User: The target is a nuclear transport factor 2 family protein from Actinomycetospora.

Target sequence: MSAAAGSVGGTTAAALEATVRGYMDACTAGDADGIAGFLSGNARHYFPPDMYDGPWKGARVIAQRWATAVRERGSSWTVDAIVVDEPRRQAVCEWTHHKGSLGVILRGAEWYEFDDDGLITEIRAYYASPQAPDHTRLELGGFDYAGRGYPYA

Starting minibinder sequence: SSEEERRADEAYERAVKHYITANQINLARLQAFLRKVQQMLAENAGNTEARAKLQQIIAVVKQIIETTQGYIAEDRERLAEVQARLRAS

Modelled complex:
Amino acid sequence: MSAAAGSVGGTTAAALEATVRGYMDACTAGDADGIAGFLSGNARHYFPPDMYDGPWKGARVIAQRWATAVRERGSSWTVDAIVVDEPRRQAVCEWTHHKGSLGVILRGAEWYEFDDDGLITEIRAYYASPQAPDHTRLELGGFDYAGRGYPYA
Amino acid sequence: SSEEERRADEAYERAVKHYITANQINLARLQAFLRKVQQMLAENAGNTEARAKLQQIIAVVKQIIETTQGYIAEDRERLAEVQARLRAS
């Protein structure tokens, strides 16, 4: 559904889940303004060490970085599983990032923190990606990506 | 030259130490993440759908932890090897 609404307003479990799904949909749309609308102004996105010149600091930086990924790599994202910890305003999800123009996927999990308005304040990403030229040390050793049905492995 | 080889070993030592430190930090964060997801699992005893999703996520995080531990062990062996070369030079 539409990512144009930004945060759905509030901190119920349903609202926070919709915020994460809306954020991912805005990322997939390459909609920098939409992406920024889900994030607090000083939001931070953490990655494994040395990845993507992280951490990314600020809603506009995060939004611009993901919008660029769509334009340059044909990126899209799915939320494969998500559970919200409503009392603590946190969520955990499993995601797939498809780099469509490269025929590559990245896989992983991430943790979300939200403020009192339901805006994302922090994202911590943890990768478990199939082998790729630039990311061999992100793969799970001995894991059968192809047998598990990851479409680009 | 022996001087060029020593400089290369010193750079390699610095890089390996960096990777060990970075992975140790990441490992601590992964372990904290795992504990939080396990806490969520315990708090959802009556919710079969949420528990299945959490178990899926826990499995992924555990695999990342095991892989990260392996990289640290490999890099510790590489560090010991280069340090032995530097002591002998």
């Amino acid at each position: 559904m539409s990512a144009a609404a930004g945060s759905v307003g509030g901190t119920t479990a349903a609202a926070l889940e919709a915020t994460v799904r809306g954020y991912m949909d805005a990322c997939t749309a390459g909609d920098a303004d939409g992406i920024a609308g889900f994030l607090s102004g000083n939001a931070r996105h953490y990655f494994p060490p040395d990845m993507y010149d992280g951490p990314w600091k600020g809603a506009r930086v995060i939004a611009q970085r993901w919008a660029t990924a769509v334009r340059e790599r044909g990126s899209s994202w799915t939320v494969d599983a998500i559970v919200v910890d409503e009392p603590r305003r946190q969520a955990v999800c499993e995601w797939t990032h498809h780099k469509g123009s490269l025929g590559v996927i990245l896989r992983g999990a991430e943790w979300y923190e939200f403020d009192d308005d339901g805006l994302i304040t922090e994202i911590r990403a943890y990768y478990a990606s199939p082998q790729a030229p630039d990311h061999t040390r992100l793969e799970l050793g001995g894991f059968d990506y192809a047998g598990r049905g990851y479409p680009y492995a | 030259s022996s001087e060029e080889e020593r400089r290369a070993d010193e750079a390699y030592e610095r890089a390996v130490k960096h990777y060990i430190t970075a992975n140790q930090i990441n490992l601590a964060r992964l372990q904290a993440f795992l504990r939080k997801v396990q806490q969520m699992l315990a708090e959802n005893a009556g919710n079969t759908e949420a528990r299945a999703k959490l178990q899926q996520i826990i499995a992924v995080v555990k695999q990342i932890i095991e892989t990260t531990q392996g990289y640290i062990a490999e890099d510790r062996e590489r560090l010991a090897e280069v340090q032995a070369r530097l002591r002998a030079s």

Every structure and binding outcome here is computed, with nothing measured.

True or false: Y71Q, in the binder's second helix, weakens predicted binding.

Reply: False, predicted binding becomes much stronger, and this variant is now the incumbent, the best design so far. Y71 only grazes the target's L138, and the smaller Q71 grazes H135 and L138. Such light contacts do not explain so large a gain.

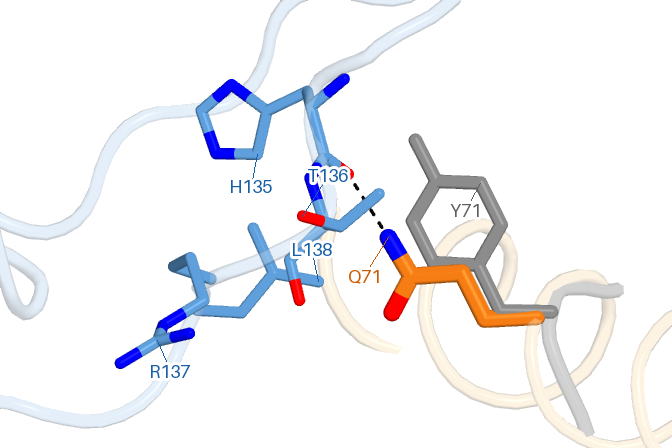
Y71Q near target H135 and L138, with the old binder overlaid on the new pose, the old side chain gray, the new orange and target residues blue. The close-ups each come from a single predicted structure, whose polar contacts are dashed; the text goes by what most predictions agree on, which may be fewer bonds.

User: Would the I57V variant hurt the binder's grip?

Reply: Yes, it is predicted to weaken binding greatly, so I57 stays. From the second helix, I57 packs against the target's A81, V92, C93 and E94, whereas the variant has no reliable pose. Valine is one carbon shorter and may leave this largely nonpolar strand surface underfilled.

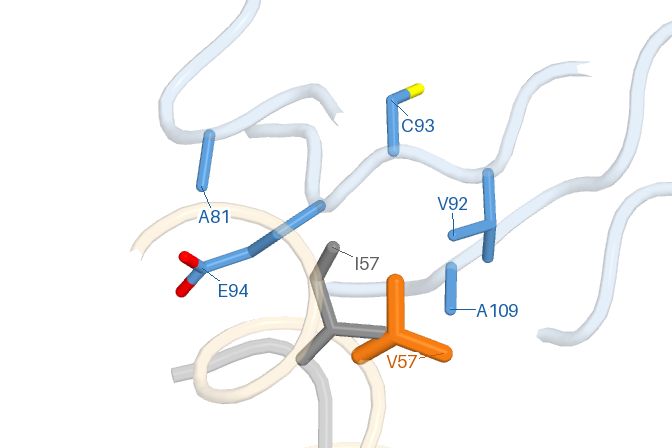
I57V overlaid on the earlier pose, beside target A81, V92, C93 and E94.

User: Summarise the binding consequence of I64L.

Reply: Sharply reduced binding is predicted, and the swap is dropped. I64, in the second helix, lies against the target's Y126, Y127 and A128. With leucine, no dependable pose emerges. The two residues are equal in size and similarly hydrophobic, so the position of the branch may matter.

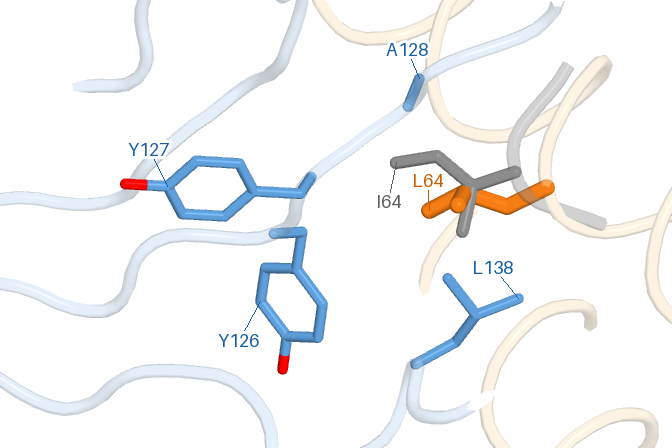
I64L overlaid on the earlier pose, beside target Y126, Y127 and A128.

User: In which direction does V60L push binding?

Reply: Upward in the prediction, and this variant becomes the incumbent, carrying Y71Q with it. Both side chains pack against the target's E94 and G108 from the second helix, and the binder's T68 now also meets target P130. Glycine has no side chain, so leucine's extra reach plausibly fills space over G108.

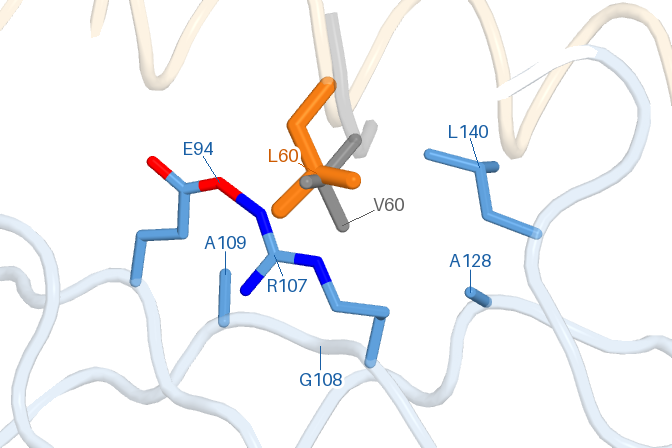
V60L beside target E94 and G108.

User: True or false: F33M makes this a weaker binder.

Reply: True, it is predicted to be far weaker, so F33 stays. Its ring projects from the first helix onto the target's V92, A109, W111 and Y126, while methionine keeps only W111 and Y126. The binder's I25 also loses target P49, and T68 loses P130. A slender, flexible chain may cover this hydrophobic patch less well.

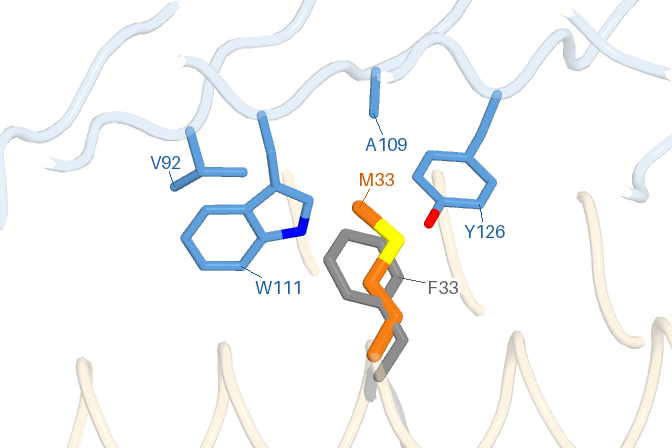
F33M among target V92, A109, W111 and Y126, with the old binder overlaid on the new pose.

User: Would L60I hurt the grip?

Reply: Yes, the modelled grip weakens greatly, and L60 is kept. Isoleucine still touches the target's E94 and G108 and adds R107, but the binder's Q71 loses a contact it has in the incumbent, with target P130. Both isoleucine and valine branch right next to the backbone, which may fit here less well than leucine's more distant branch.

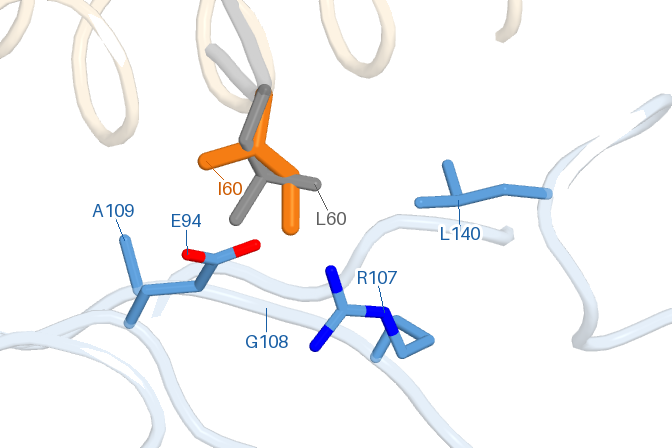
L60I beside target E94, R107 and G108.

User: Summarise what I64M does to binding.

Reply: Predicted binding is essentially unaltered, so the incumbent stands. I64 packs against the target's Y127 and A128, and methionine adds G108 and Y126 to no clear benefit. Its flexible chain may adapt to a space that leucine's fork fits poorly, although leucine was assessed before V60L was in place.

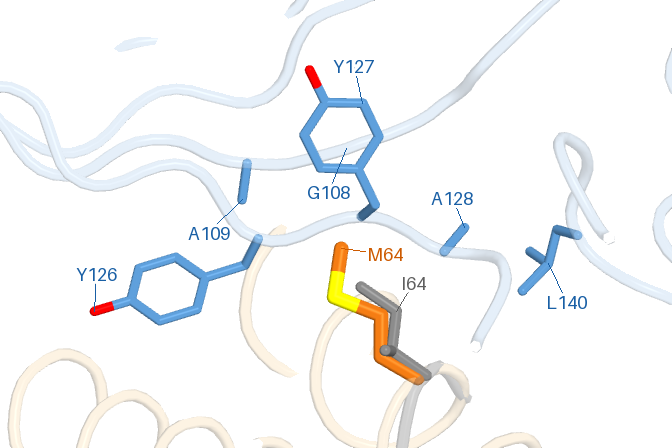
I64M beside target G108, Y126, Y127 and A128.

User: Which way does L30D move binding?

Reply: Steeply downward in the model, so L30 remains. This first-helix leucine rests against the target's Y126, which aspartate hardly reaches, and the binder's T68 loses target P130. A short, charged side chain is probably a poor substitute for a hydrophobic one against an aromatic ring.

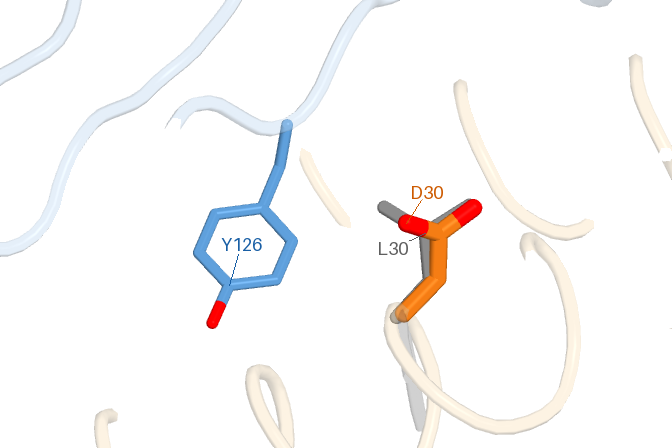
L30D beside target Y126.

User: True or false: K53L weakens binding.

Reply: True, computed binding is much weaker, and K53 stays. Either residue packs against the target's A81 and V83 from the second helix, but with leucine the pose shifts. The binder's I64 gains target Y126, while its Y19 loses Q131 and P133 and its N23 loses a hydrogen bond to the Q131 backbone. Leucine looks suited to these nonpolar neighbours, so the cost may come from the displacement.

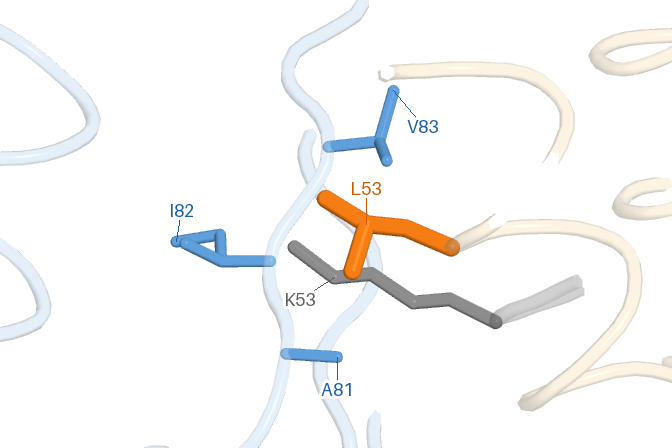
K53L beside target A81 and V83.

User: Would Q56A loosen the binder's hold?

Reply: Yes, weaker binding is expected, and the swap is set aside. Q56, in the second helix, packs against the target's E94 and hydrogen bonds to it. Alanine scarcely reaches E94 and has no side-chain donor for its carboxylate, which probably contributes to the decline. The binder's Y19 and N23 also lose their contacts with Q131, and Y19 loses P133.

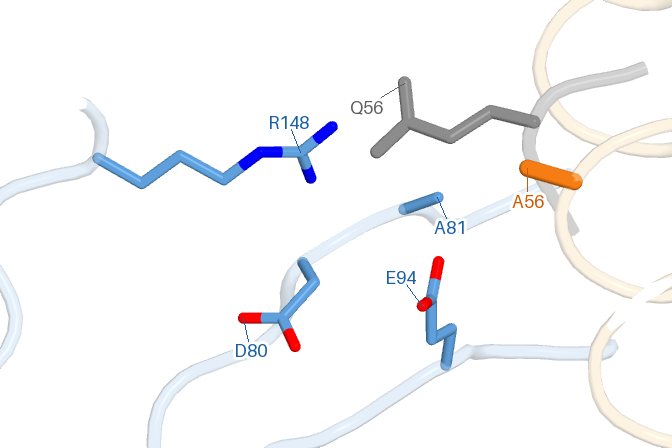
Q56A near target D80, A81 and E94.

User: Summarise the effect of F33Y.

Reply: Greatly reduced binding is predicted, so F33 is retained. Phenylalanine sits among the target's V92, A109, W111 and Y126, but the tyrosine variant cannot be placed with confidence. The added hydroxyl may crowd this patch or be buried without a hydrogen-bond partner.

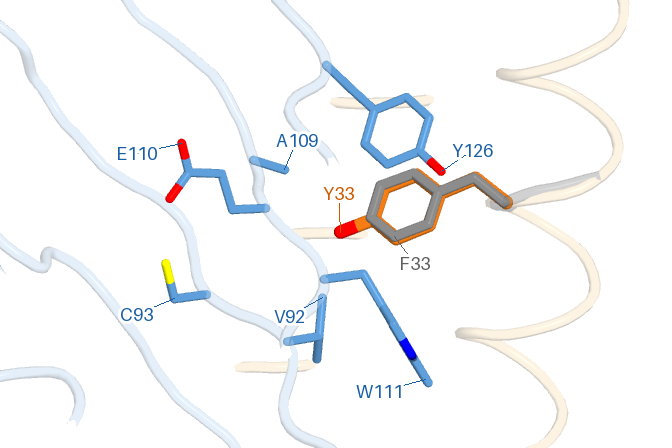
F33Y overlaid on the earlier pose, among target V92, A109, W111 and Y126.

User: In which direction does I64R push binding?

Reply: Far downward, by prediction, and I64 stays. Isoleucine's packing against the target's Y127 and A128 gives way to an uncertain pose. Arginine is flexible like methionine, but its bulky, charged tip is probably hard to accommodate on this nonpolar surface.

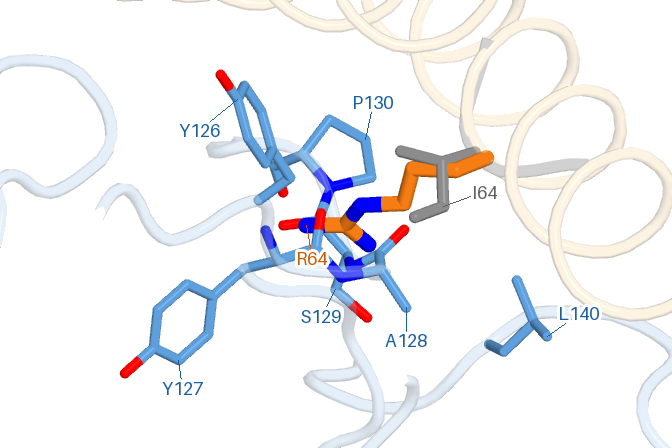
I64R overlaid on the earlier pose, near target Y127, A128 and P130.

User: True or false: N23P makes the binder bind more weakly.

Reply: True, and the predicted loss is large, so N23 is kept. It hydrogen bonds from the first helix to the backbone of target Q131, whereas proline makes no lasting contact. The binder's Y19 loses Q131 and P133, and its T67 loses P130. New contacts from binder R29, F33 and M40 to target Y126, E110 and D85, respectively, do not compensate. Proline may both remove an anchor and distort the helix.

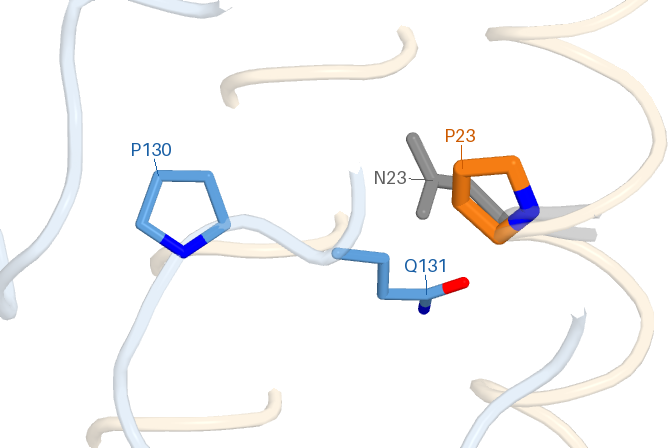
N23P near target P130 and Q131.

User: Would R78I hurt the grip?

Reply: No, predicted binding holds about steady, and the incumbent is unchanged. R78, late in the second helix, forms a salt bridge with the target's D134, while isoleucine has no consistent partner. The bridge seems to add little, as is common for charge pairs exposed to water.

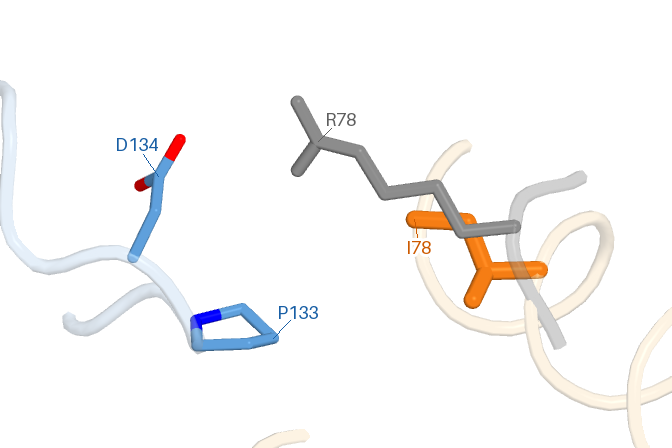
R78I near target P133 and D134.

User: Summarise the binding consequence of R29K.

Reply: Reduced binding is predicted, so R29 stays. From the first helix, arginine brushes the target's F47, P49 and Y126, and lysine brushes only Y126. The charge is the same, so arginine's longer reach and flat tip may help, though such faint contacts are thin evidence.

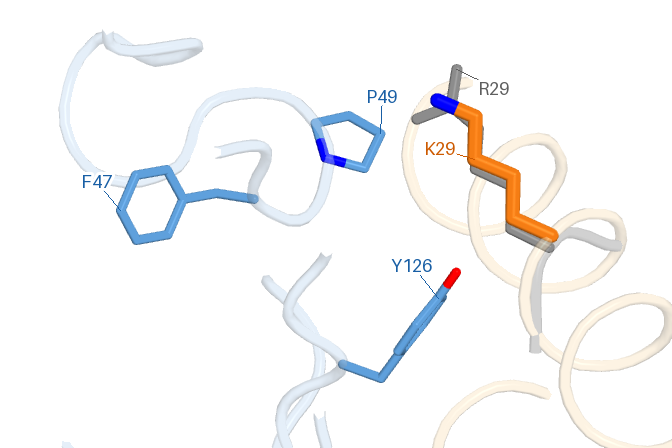
R29K near target F47, P49 and Y126.

User: Which way does F33L push binding?

Reply: Nowhere much in the prediction, and the incumbent keeps F33. Leucine holds the target's W111 and Y126 but gives up V92 and A109, while the binder's V37 picks up V92. Methionine keeps the same two partners and fares far worse, so the help from V37 or leucine's more compact shape may make the difference.

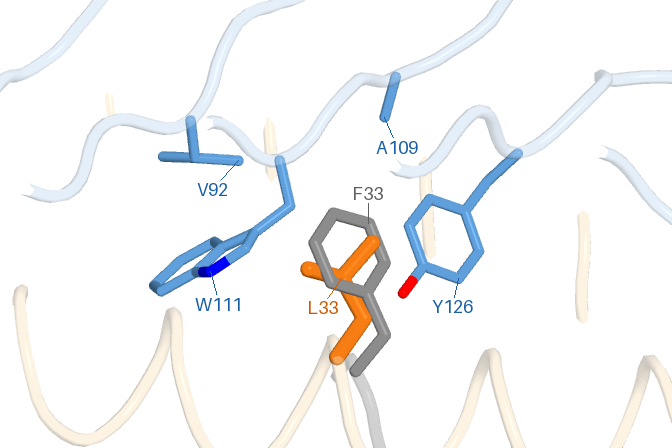
F33L among target V92, A109, W111 and Y126.

User: Which design is best overall?

Reply: The one carrying Y71Q and V60L, which has a confidently modelled interface and is predicted to bind far better than the start.

Its sequence: SSEEERRADEAYERAVKHYITANQINLARLQAFLRKVQQMLAENAGNTEARAKLQQIIALVKQIIETTQGQIAEDRERLAEVQARLRAS

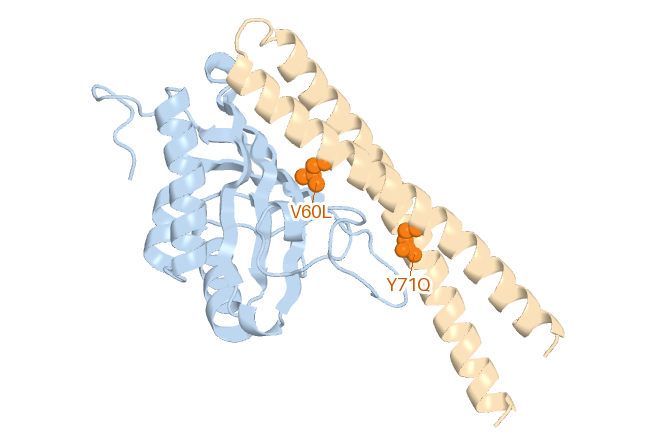
The whole final complex, with the target pale blue, the binder pale orange and the side chains that differ from the start as orange spheres.

User: What does this target want from a binder?

Reply: The predictions favor closely fitted hydrophobic side chains over the target's strands. On the binder, that means L30 against Y126, phenylalanine or leucine at 33 by W111 and Y126, I57 over A81, V92 and C93, L60 over E94 and G108, and isoleucine or methionine at 64 by Y127 and A128. The binder's M40 and L54 also pack against target V83, though neither is varied.

Around that core, they favor Q56 hydrogen bonding to target E94, N23 hydrogen bonding to the backbone of target Q131, and keeping the binder's K53 and R29. Glutamine is preferred to tyrosine at 71, where it ends up against target P130 and A132. Contacts with that loop, from P130 to P133, are lost in several weaker variants, whereas the binder's R78 salt bridge appears dispensable.

The predictions argue against charge at 30 or 64, proline at 23, alanine at 56 and leucine at 53. They also penalise several swaps that look conservative: F33Y, F33M, I57V, L60I and I64L. On this surface, shape appears to matter as much as hydrophobicity.